# A nanobody against a Photobacterium DUF2750 protein

The surface that this nanobody covered was a patchwork of helix, strand and loop, with hydrophobic side chains lying among many acidic ones. It belonged to our target, a DUF2750 domain-containing protein from Photobacterium.

The target sequence: MTKLTADIQANKDLFVTDTQETRIVWGLCNEEGDWLSVESSEFEESEVMPFWSTEADAKVQCEEEWAEFTPTEVPLDVFLEDWMITLSEDEVLVGLNWNSSLEGTETEATNVAKLYL

The starting nanobody: EVQLLESGGGLVQPGGSLRLSCAASGFSFGYLAMSWVRQAPGKGPEWVSGIVPNGDKTYYADSVKGRFTISRDNSKNTLYLQMNSLRAEDTAVYYCAKSLFAGTRSLRDGYRGQGTLVTVSS

Predicted starting complex, target first:
Amino acid sequence: MTKLTADIQANKDLFVTDTQETRIVWGLCNEEGDWLSVESSEFEESEVMPFWSTEADAKVQCEEEWAEFTPTEVPLDVFLEDWMITLSEDEVLVGLNWNSSLEGTETEATNVAKLYL
Amino acid sequence: EVQLLESGGGLVQPGGSLRLSCAASGFSFGYLAMSWVRQAPGKGPEWVSGIVPNGDKTYYADSVKGRFTISRDNSKNTLYLQMNSLRAEDTAVYYCAKSLFAGTRSLRDGYRGQGTLVTVSS
């Protein structure tokens, strides 16, 4: 069941509440081991790696030019403790629960854990 | 604290073989892609090989395909590079690195160890 709407703040809040319950984060990964990243719409020369709080909302994105990607789970503790540091080192921003129109939060990886306080 | 410790380098003749190891600690090794990057004297870094977290997919620069094999043992938190048919141009300091990207993008800004020197010379 897909949950995301045009309300970007509500989608961001849902990311936190869903993952706190399931302890799972979903990204998009292809068979070559590449995680989907795209150019930031808000920050020049920046890439963003988007993540979703449910498999269903991540799966919505796997069409056309993104059909090669598959929703791939990451444990929440690994996401927050290891991946956010690694993404910050790679200078990659984090997208949270982008809707089917690819609208949503873009934030620094170092700020993501603060959402769970 | 993240630590990556490369070992296994040395002096070898052309055509010879070496096996490099990288001992990892301080992070969830099985959830990150790993790669080997090398830097020859006076050159910039060059991505050599990458491997996905579960080890099922491996990637190689054209210059090493067929000669080098990357592998990992997640139970030992260790990354390996088997180097066969070594050539003089393989002379470099070899570093292991962690990243979310197993392919060529892993050269960006990932953390890497101190390196191990491989010298291929007659």

Every structure here was modelled, and every effect on binding was computed from those models rather than measured. Residues are numbered sequentially along each chain, without an antibody numbering scheme. Each round made one or two substitutions in the best nanobody so far, which we will call the template, and compared the variant with it.

## The three CDRs and their footing

Round 1 made Lys57→Arg, and the predicted interaction was essentially undisturbed. In CDR2, Lys57 had hydrogen-bonded to the backbone of target Glu31, whereas arginine rested against target Glu32. Elsewhere, binder Arg108 lost its salt bridge to target Glu47. The exchange preserved a long, positive side chain beside an acidic loop, which may explain the small effect. The template kept its lysine.

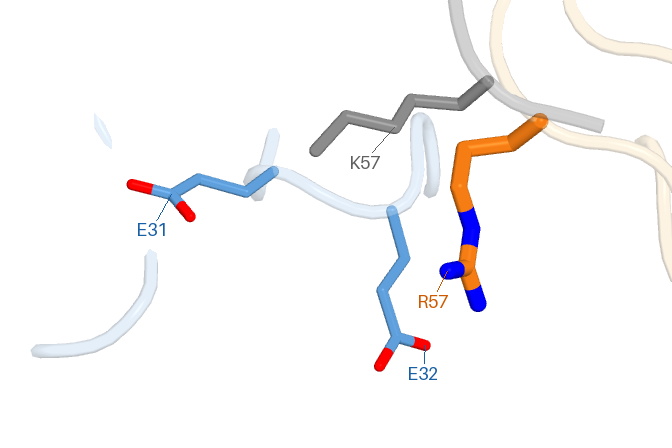
Lys57→Arg beside target Glu31 and Glu32, with the old side chain gray, the new one orange and target residues blue. Throughout, dashed lines are the polar contacts of just the one model drawn; only those that persist from model to model count as bonds in the text.

In round 2, the computed verdict on Ser28→Lys + Leu100→Asn was greatly reduced binding. Ser28 in CDR1 had touched target Val78 and hydrogen-bonded to Asp82, while Leu100 in CDR3 had nestled against target Met49, Trp83 and Leu87. The variant could not be placed reliably and was dropped. A polar amide would plausibly suit that greasy patch poorly, although this pair did not isolate it.

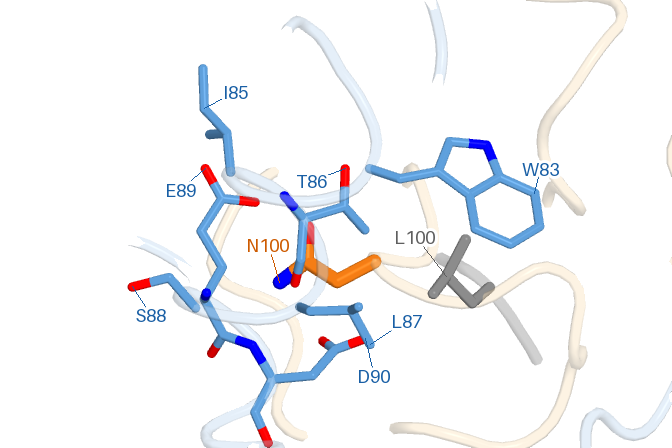
Leu100→Asn, with the variant laid onto the earlier design's pose, near target Trp83, Thr86, Leu87 and Asp90.

Binding-wise, the Arg105→Lys + Tyr111→Arg variant of round 3 was predicted to be severely impaired. In CDR3, Arg105 had made a hydrogen bond to target Ser37 and a salt bridge to Glu47, while Tyr111 only grazed target Glu89. No dependable pose emerged, and the template stood. Lysine keeps the charge but lacks arginine's broad hydrogen-bonding head, which was one possible cause.

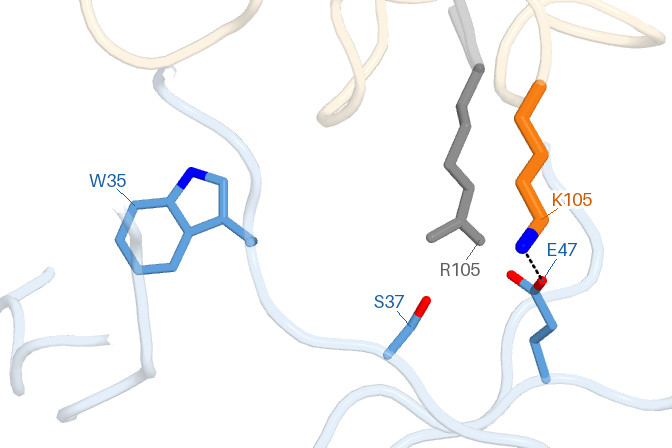
Arg105→Lys near target Trp35, Ser37 and Glu47.

The Tyr31→Leu + Arg108→Lys mutant of round 4 was expected to bind far less avidly than the template. Tyr31 in CDR1 had lain against target Pro75 and Val78, and Arg108 in CDR3 had paired with target Glu47. The new arrangement was uncertain, so losing either the flat ring or the guanidinium group could have been responsible. Neither substitution was kept.

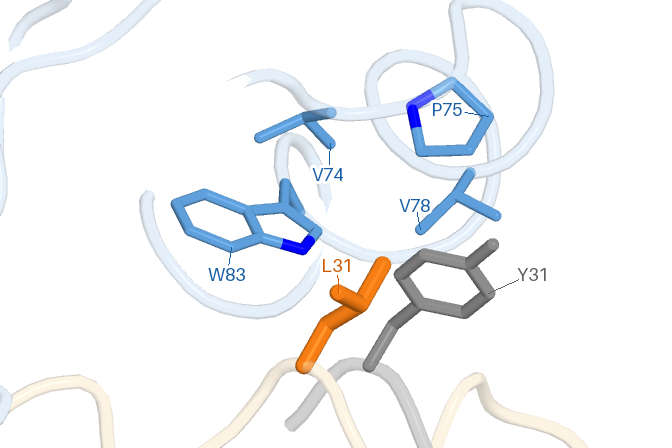
Tyr31→Leu near target Val74, Pro75, Val78 and Trp83.

## Along the target's helical face

Round 5 brought Ser28→Tyr + Asp56→Gly, and due to this pair the modelled interaction was reinforced. Tyr28 retained the contact with target Val78 and the backbone hydrogen bond to Asp82. It traded serine's side-chain bond to target Asp82 for packing there and a hydrogen bond to Glu81, and binder Leu100 gained contact with target Thr86.

Position 56 in CDR2 had no steady partner before or after, but removing a negative charge might have helped against so acidic a target. The credit could not be divided, and both substitutions entered the template.

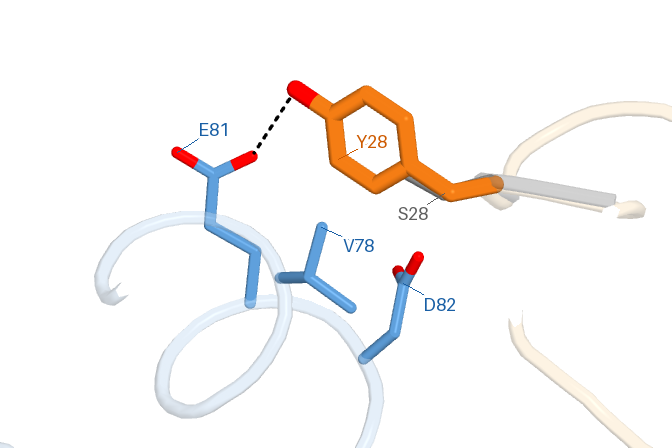
Ser28→Tyr beside target Val78, Glu81 and Asp82.

In round 6, the verdict on Tyr28→Thr + Ala102→Ile was sharply reduced predicted binding. Threonine removed the ring that had lain on target Val78 and Asp82, and isoleucine enlarged a CDR3 residue that had merely brushed target Asp34. Either branched side chain might have fitted its loop badly, but there was no trustworthy pose to tell us. The pair was discarded.

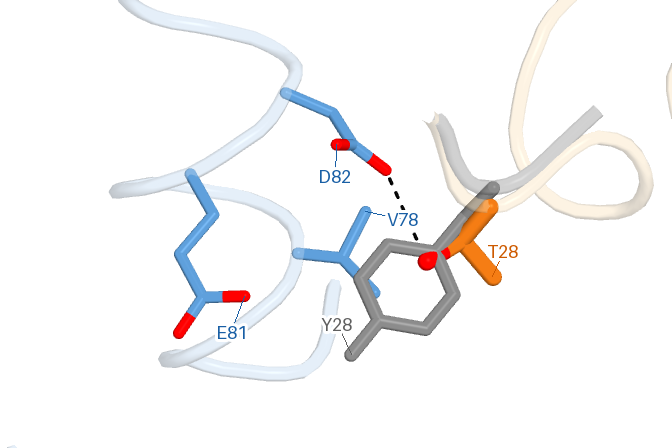
Tyr28→Thr beside target Val78, Glu81 and Asp82.

For binding, the Arg105→Val + Gly110→Asn variant of round 7 was computed to be impaired. Valine found no lasting partner where arginine had engaged target Ser37 and Glu47. Further along CDR3, Asn110 leaned on target Glu89, which glycine had scarcely reached. That added contact apparently failed to make up for the lost polar bonds, and the template stayed.

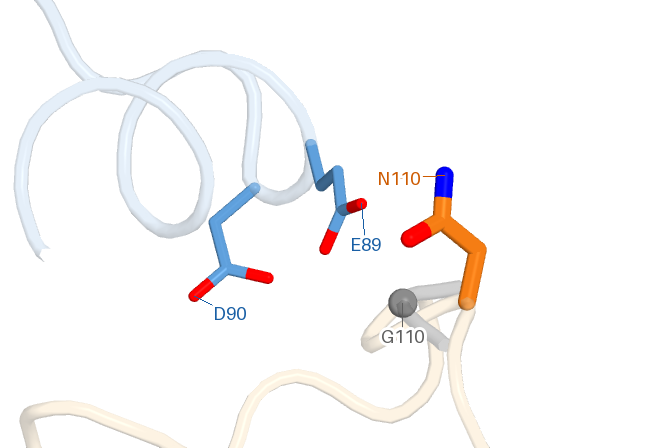
Gly110→Asn near target Glu89 and Asp90.

Round 8's Tyr28→Asp mutant was predicted to hold the target much less tightly than the template did. Aspartate still touched target Val78 and kept the backbone hydrogen bond to Asp82, but it put its own negative charge beside that carboxylate. Repulsion was the likely cause, and a new salt bridge from binder Arg108 to target Glu91 did not rescue the variant. Tyrosine remained.

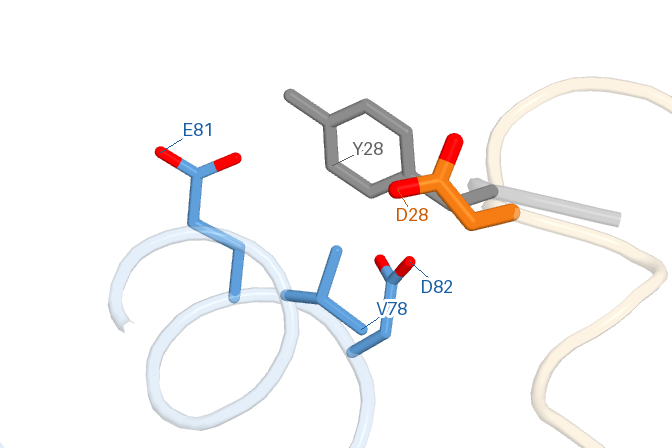
Tyr28→Asp beside target Val78, Glu81 and Asp82.

Due to Leu100→Tyr, in round 9, the predicted interaction was badly undermined. Leucine had fitted among target Met49, Trp83, Thr86 and Leu87, while the tyrosine variant had no convincing placement. The site probably could not accommodate a longer, rigid ring with a polar tip, and leucine was retained.

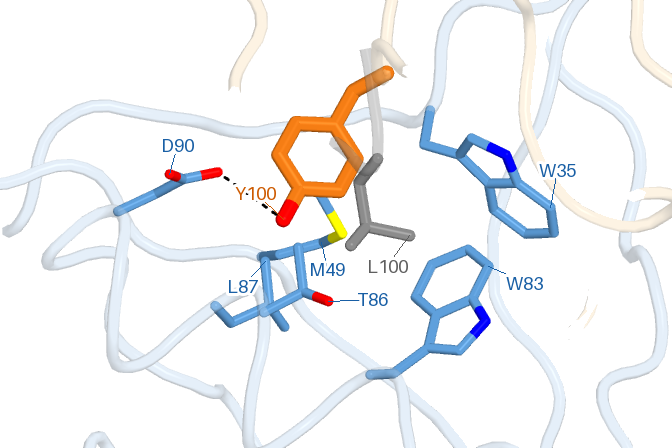
Leu100→Tyr among target Trp35, Met49, Trp83, Thr86, Leu87 and Asp90.

## The acidic loop and the CDR1 contacts

In round 10, the computed verdict on Tyr59→Leu + Gly103→Met was improved binding. Tyr59 in CDR2 had hydrogen-bonded to the backbone of target Glu32, and Gly103 in CDR3 had skimmed target Asp34. Neither replacement made a steady contact, so the local picture did not explain the gain.

Elsewhere, binder Lys57 formed salt bridges with target Glu32 and Asp34, and binder Leu100 gained a backbone hydrogen bond to target Asp90, although binder Arg105 lost its bond to target Ser37. Perhaps the loops had settled differently. Both substitutions were carried forward.

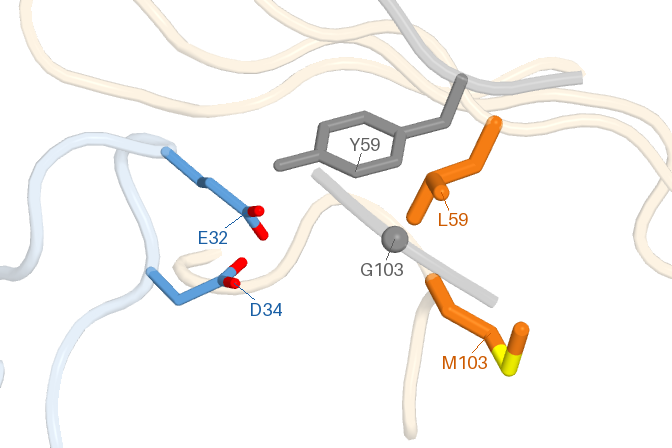
Tyr59→Leu + Gly103→Met with target Glu32 and Asp34.

Binding-wise, round 11's Tyr28→Ser + Lys57→Arg variant was predicted to be about unchanged. Serine kept the contact with target Val78 and hydrogen-bonded to Asp82, while arginine reproduced lysine's salt bridges to target Glu32 and Asp34. Binder Leu32 lost contact with target Trp83. The template stayed, but the result cautioned against crediting round 5 to tyrosine alone.

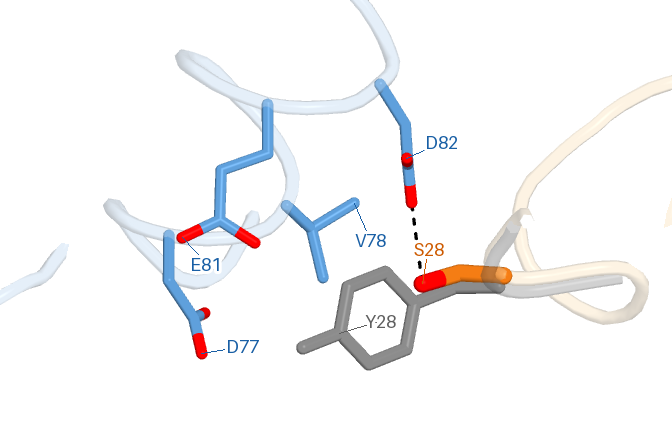
Tyr28→Ser near target Asp77, Val78, Glu81 and Asp82.

The Leu32→Phe + Ser106→Tyr mutant of round 12 was expected to bind far less avidly than the template. Leu32 in CDR1 had sat against target Trp83 and Thr86, and Ser106 in CDR3 had lightly touched target Glu89 and Asp90. Both substitutions added bulk, so crowding was plausible, though the modelling gave no reliable arrangement in which to check it. Neither was adopted.

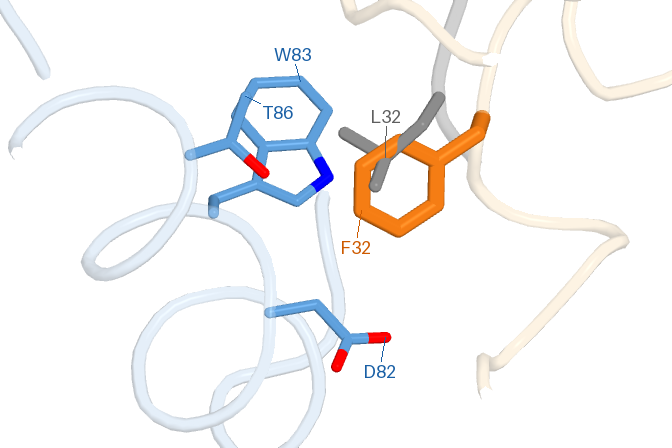
Leu32→Phe near target Asp82, Trp83 and Thr86.

Due to Pro53→Phe, in round 13, the modelled interaction was strongly reinforced. This CDR2 proline had made no steady contact, whereas phenylalanine lay against target Cys29, Gly33 and Trp35. Binder Phe101 also picked up contact with target Asp90. Glycine leaves its backbone exposed, and with cysteine and tryptophan nearby it offers a good resting place for a ring. Covering that surface probably supplied the gain, and Phe53 joined the template.

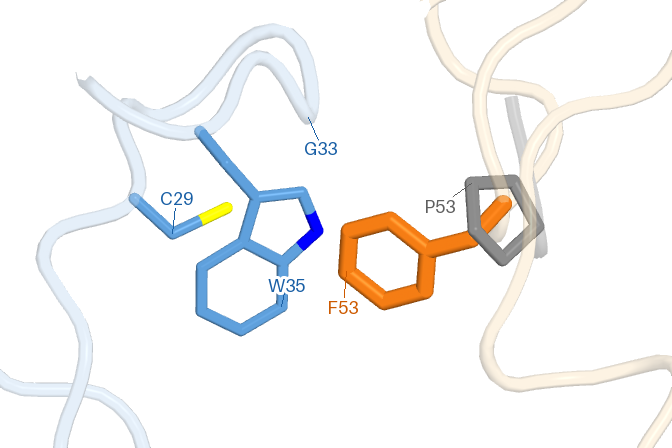
Pro53→Phe beside target Cys29, Gly33 and Trp35.

## The hydrophobic patch and its charged rim

In round 14, the verdict on Leu100→Ser was a large loss of predicted binding. Leucine had contacted target Met49, Trp83, Thr86 and Leu87, and the serine variant could not be positioned with any certainty. Small, polar serine presumably left that patch unfilled. Taken with asparagine and tyrosine, it suggested that both size and hydrophobicity mattered here, and leucine stayed.

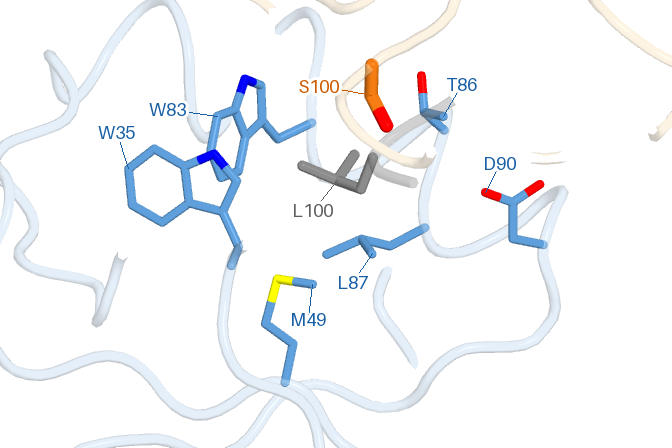
Leu100→Ser among target Trp35, Met49, Trp83, Thr86, Leu87 and Asp90.

In computed binding, round 15's Tyr28→His variant was essentially unchanged. Like tyrosine, histidine rested on target Val78 and Asp82 and kept the backbone hydrogen bond, and it added a side-chain bond to that aspartate. Binder Phe101 shifted from target Asp90 to Leu87, and binder Ser106 met target Asp90. One polar ring seemed to serve as well as the other, so the template was left alone.

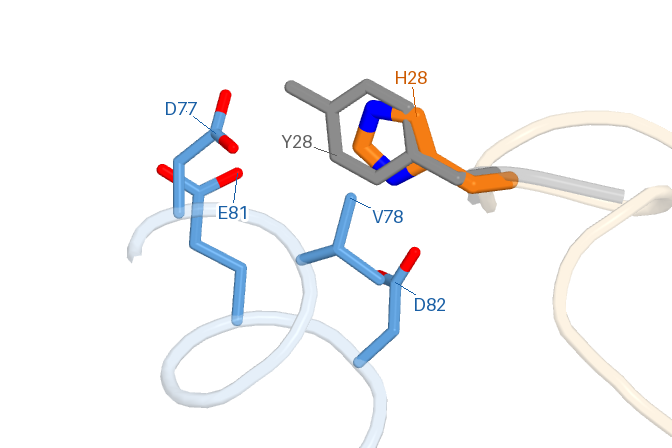
Tyr28→His near target Asp77, Val78, Glu81 and Asp82.

The Gly110→Glu mutant of round 16 was expected to bind much as the template did. Glycine had only grazed target Glu89, and glutamate made no steady contact, while binder Phe101 again exchanged target Asp90 for Leu87. Unlike the aspartate at binder position 28, this acid apparently stayed clear of the target's carboxylates. It was not kept.

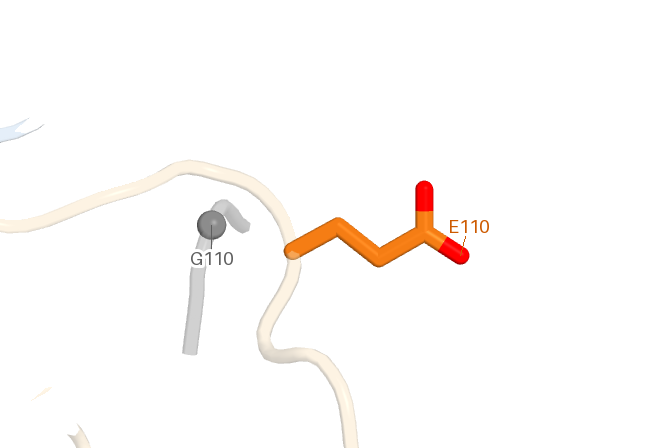
Gly110→Glu, with the old binder laid onto the new pose and no target residue close enough to be drawn.

Due to Ser99→Phe + Arg105→Thr, in round 17, the predicted interaction was severely undermined. In CDR3, Ser99 had hydrogen-bonded to target Asp90, but phenylalanine only brushed target Thr86. Threonine lost arginine's packing against target Glu47 and Asp90, along with the Glu47 salt bridge.

Other contacts went too: binder Tyr31's packing on target Trp83, binder Lys98's salt bridge to target Glu89, and binder Leu100's backbone bond to target Asp90. Binder Arg108 gained contact with target Glu89, but the pair appeared to have disrupted a wider network and was rejected.

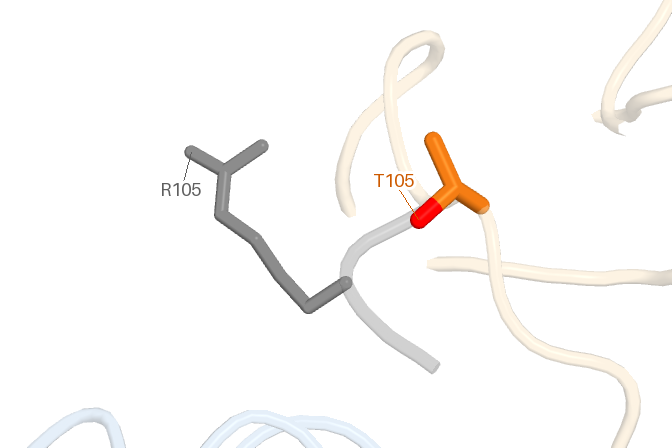
Arg105→Thr, with the old binder laid onto the new pose and no target residue near enough to be shown.

## The whole interface

The best design was the template from round 13, carrying Ser28→Tyr + Pro53→Phe + Asp56→Gly + Tyr59→Leu + Gly103→Met. It was predicted to bind far better than the starting nanobody, and its interface was modelled with confidence.

Its sequence: EVQLLESGGGLVQPGGSLRLSCAASGFYFGYLAMSWVRQAPGKGPEWVSGIVFNGGKTLYADSVKGRFTISRDNSKNTLYLQMNSLRAEDTAVYYCAKSLFAMTRSLRDGYRGQGTLVTVSS

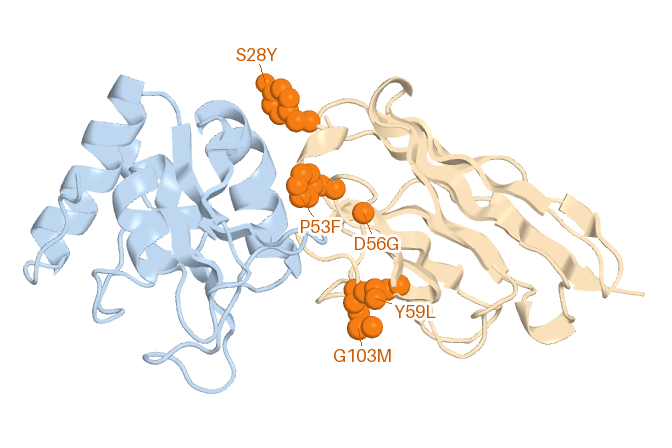
The whole final complex, with the target pale blue, the binder pale orange and side chains that differ from the start as orange spheres.

So what did this target want from a binder? The predictions favored well-fitted hydrophobic side chains, most clearly leucine at position 100 against target Met49, Trp83 and Leu87, and phenylalanine at 53 against target Cys29, Gly33 and Trp35. Binder Tyr31, Leu32 and Phe101 extended that packing. Binder position 28 was more permissive, accepting tyrosine, histidine or, in a paired substitution, serine.

Around those contacts, the predictions favored positive charges and hydrogen-bond donors facing the target's acids. Lysine or arginine at 57 met target Glu32 and Asp34, while binder Lys98, Ser99, Arg105 and Arg108 met target Glu89, Asp90, Glu47 and Glu91, respectively.

The clearest things to avoid were an acid at binder position 28 and a small polar residue or a bulky tyrosine at 100. Replacing Arg105 or Tyr31, or enlarging positions 32, 99, 102 or 106, also looked risky, although those warnings came only from paired substitutions.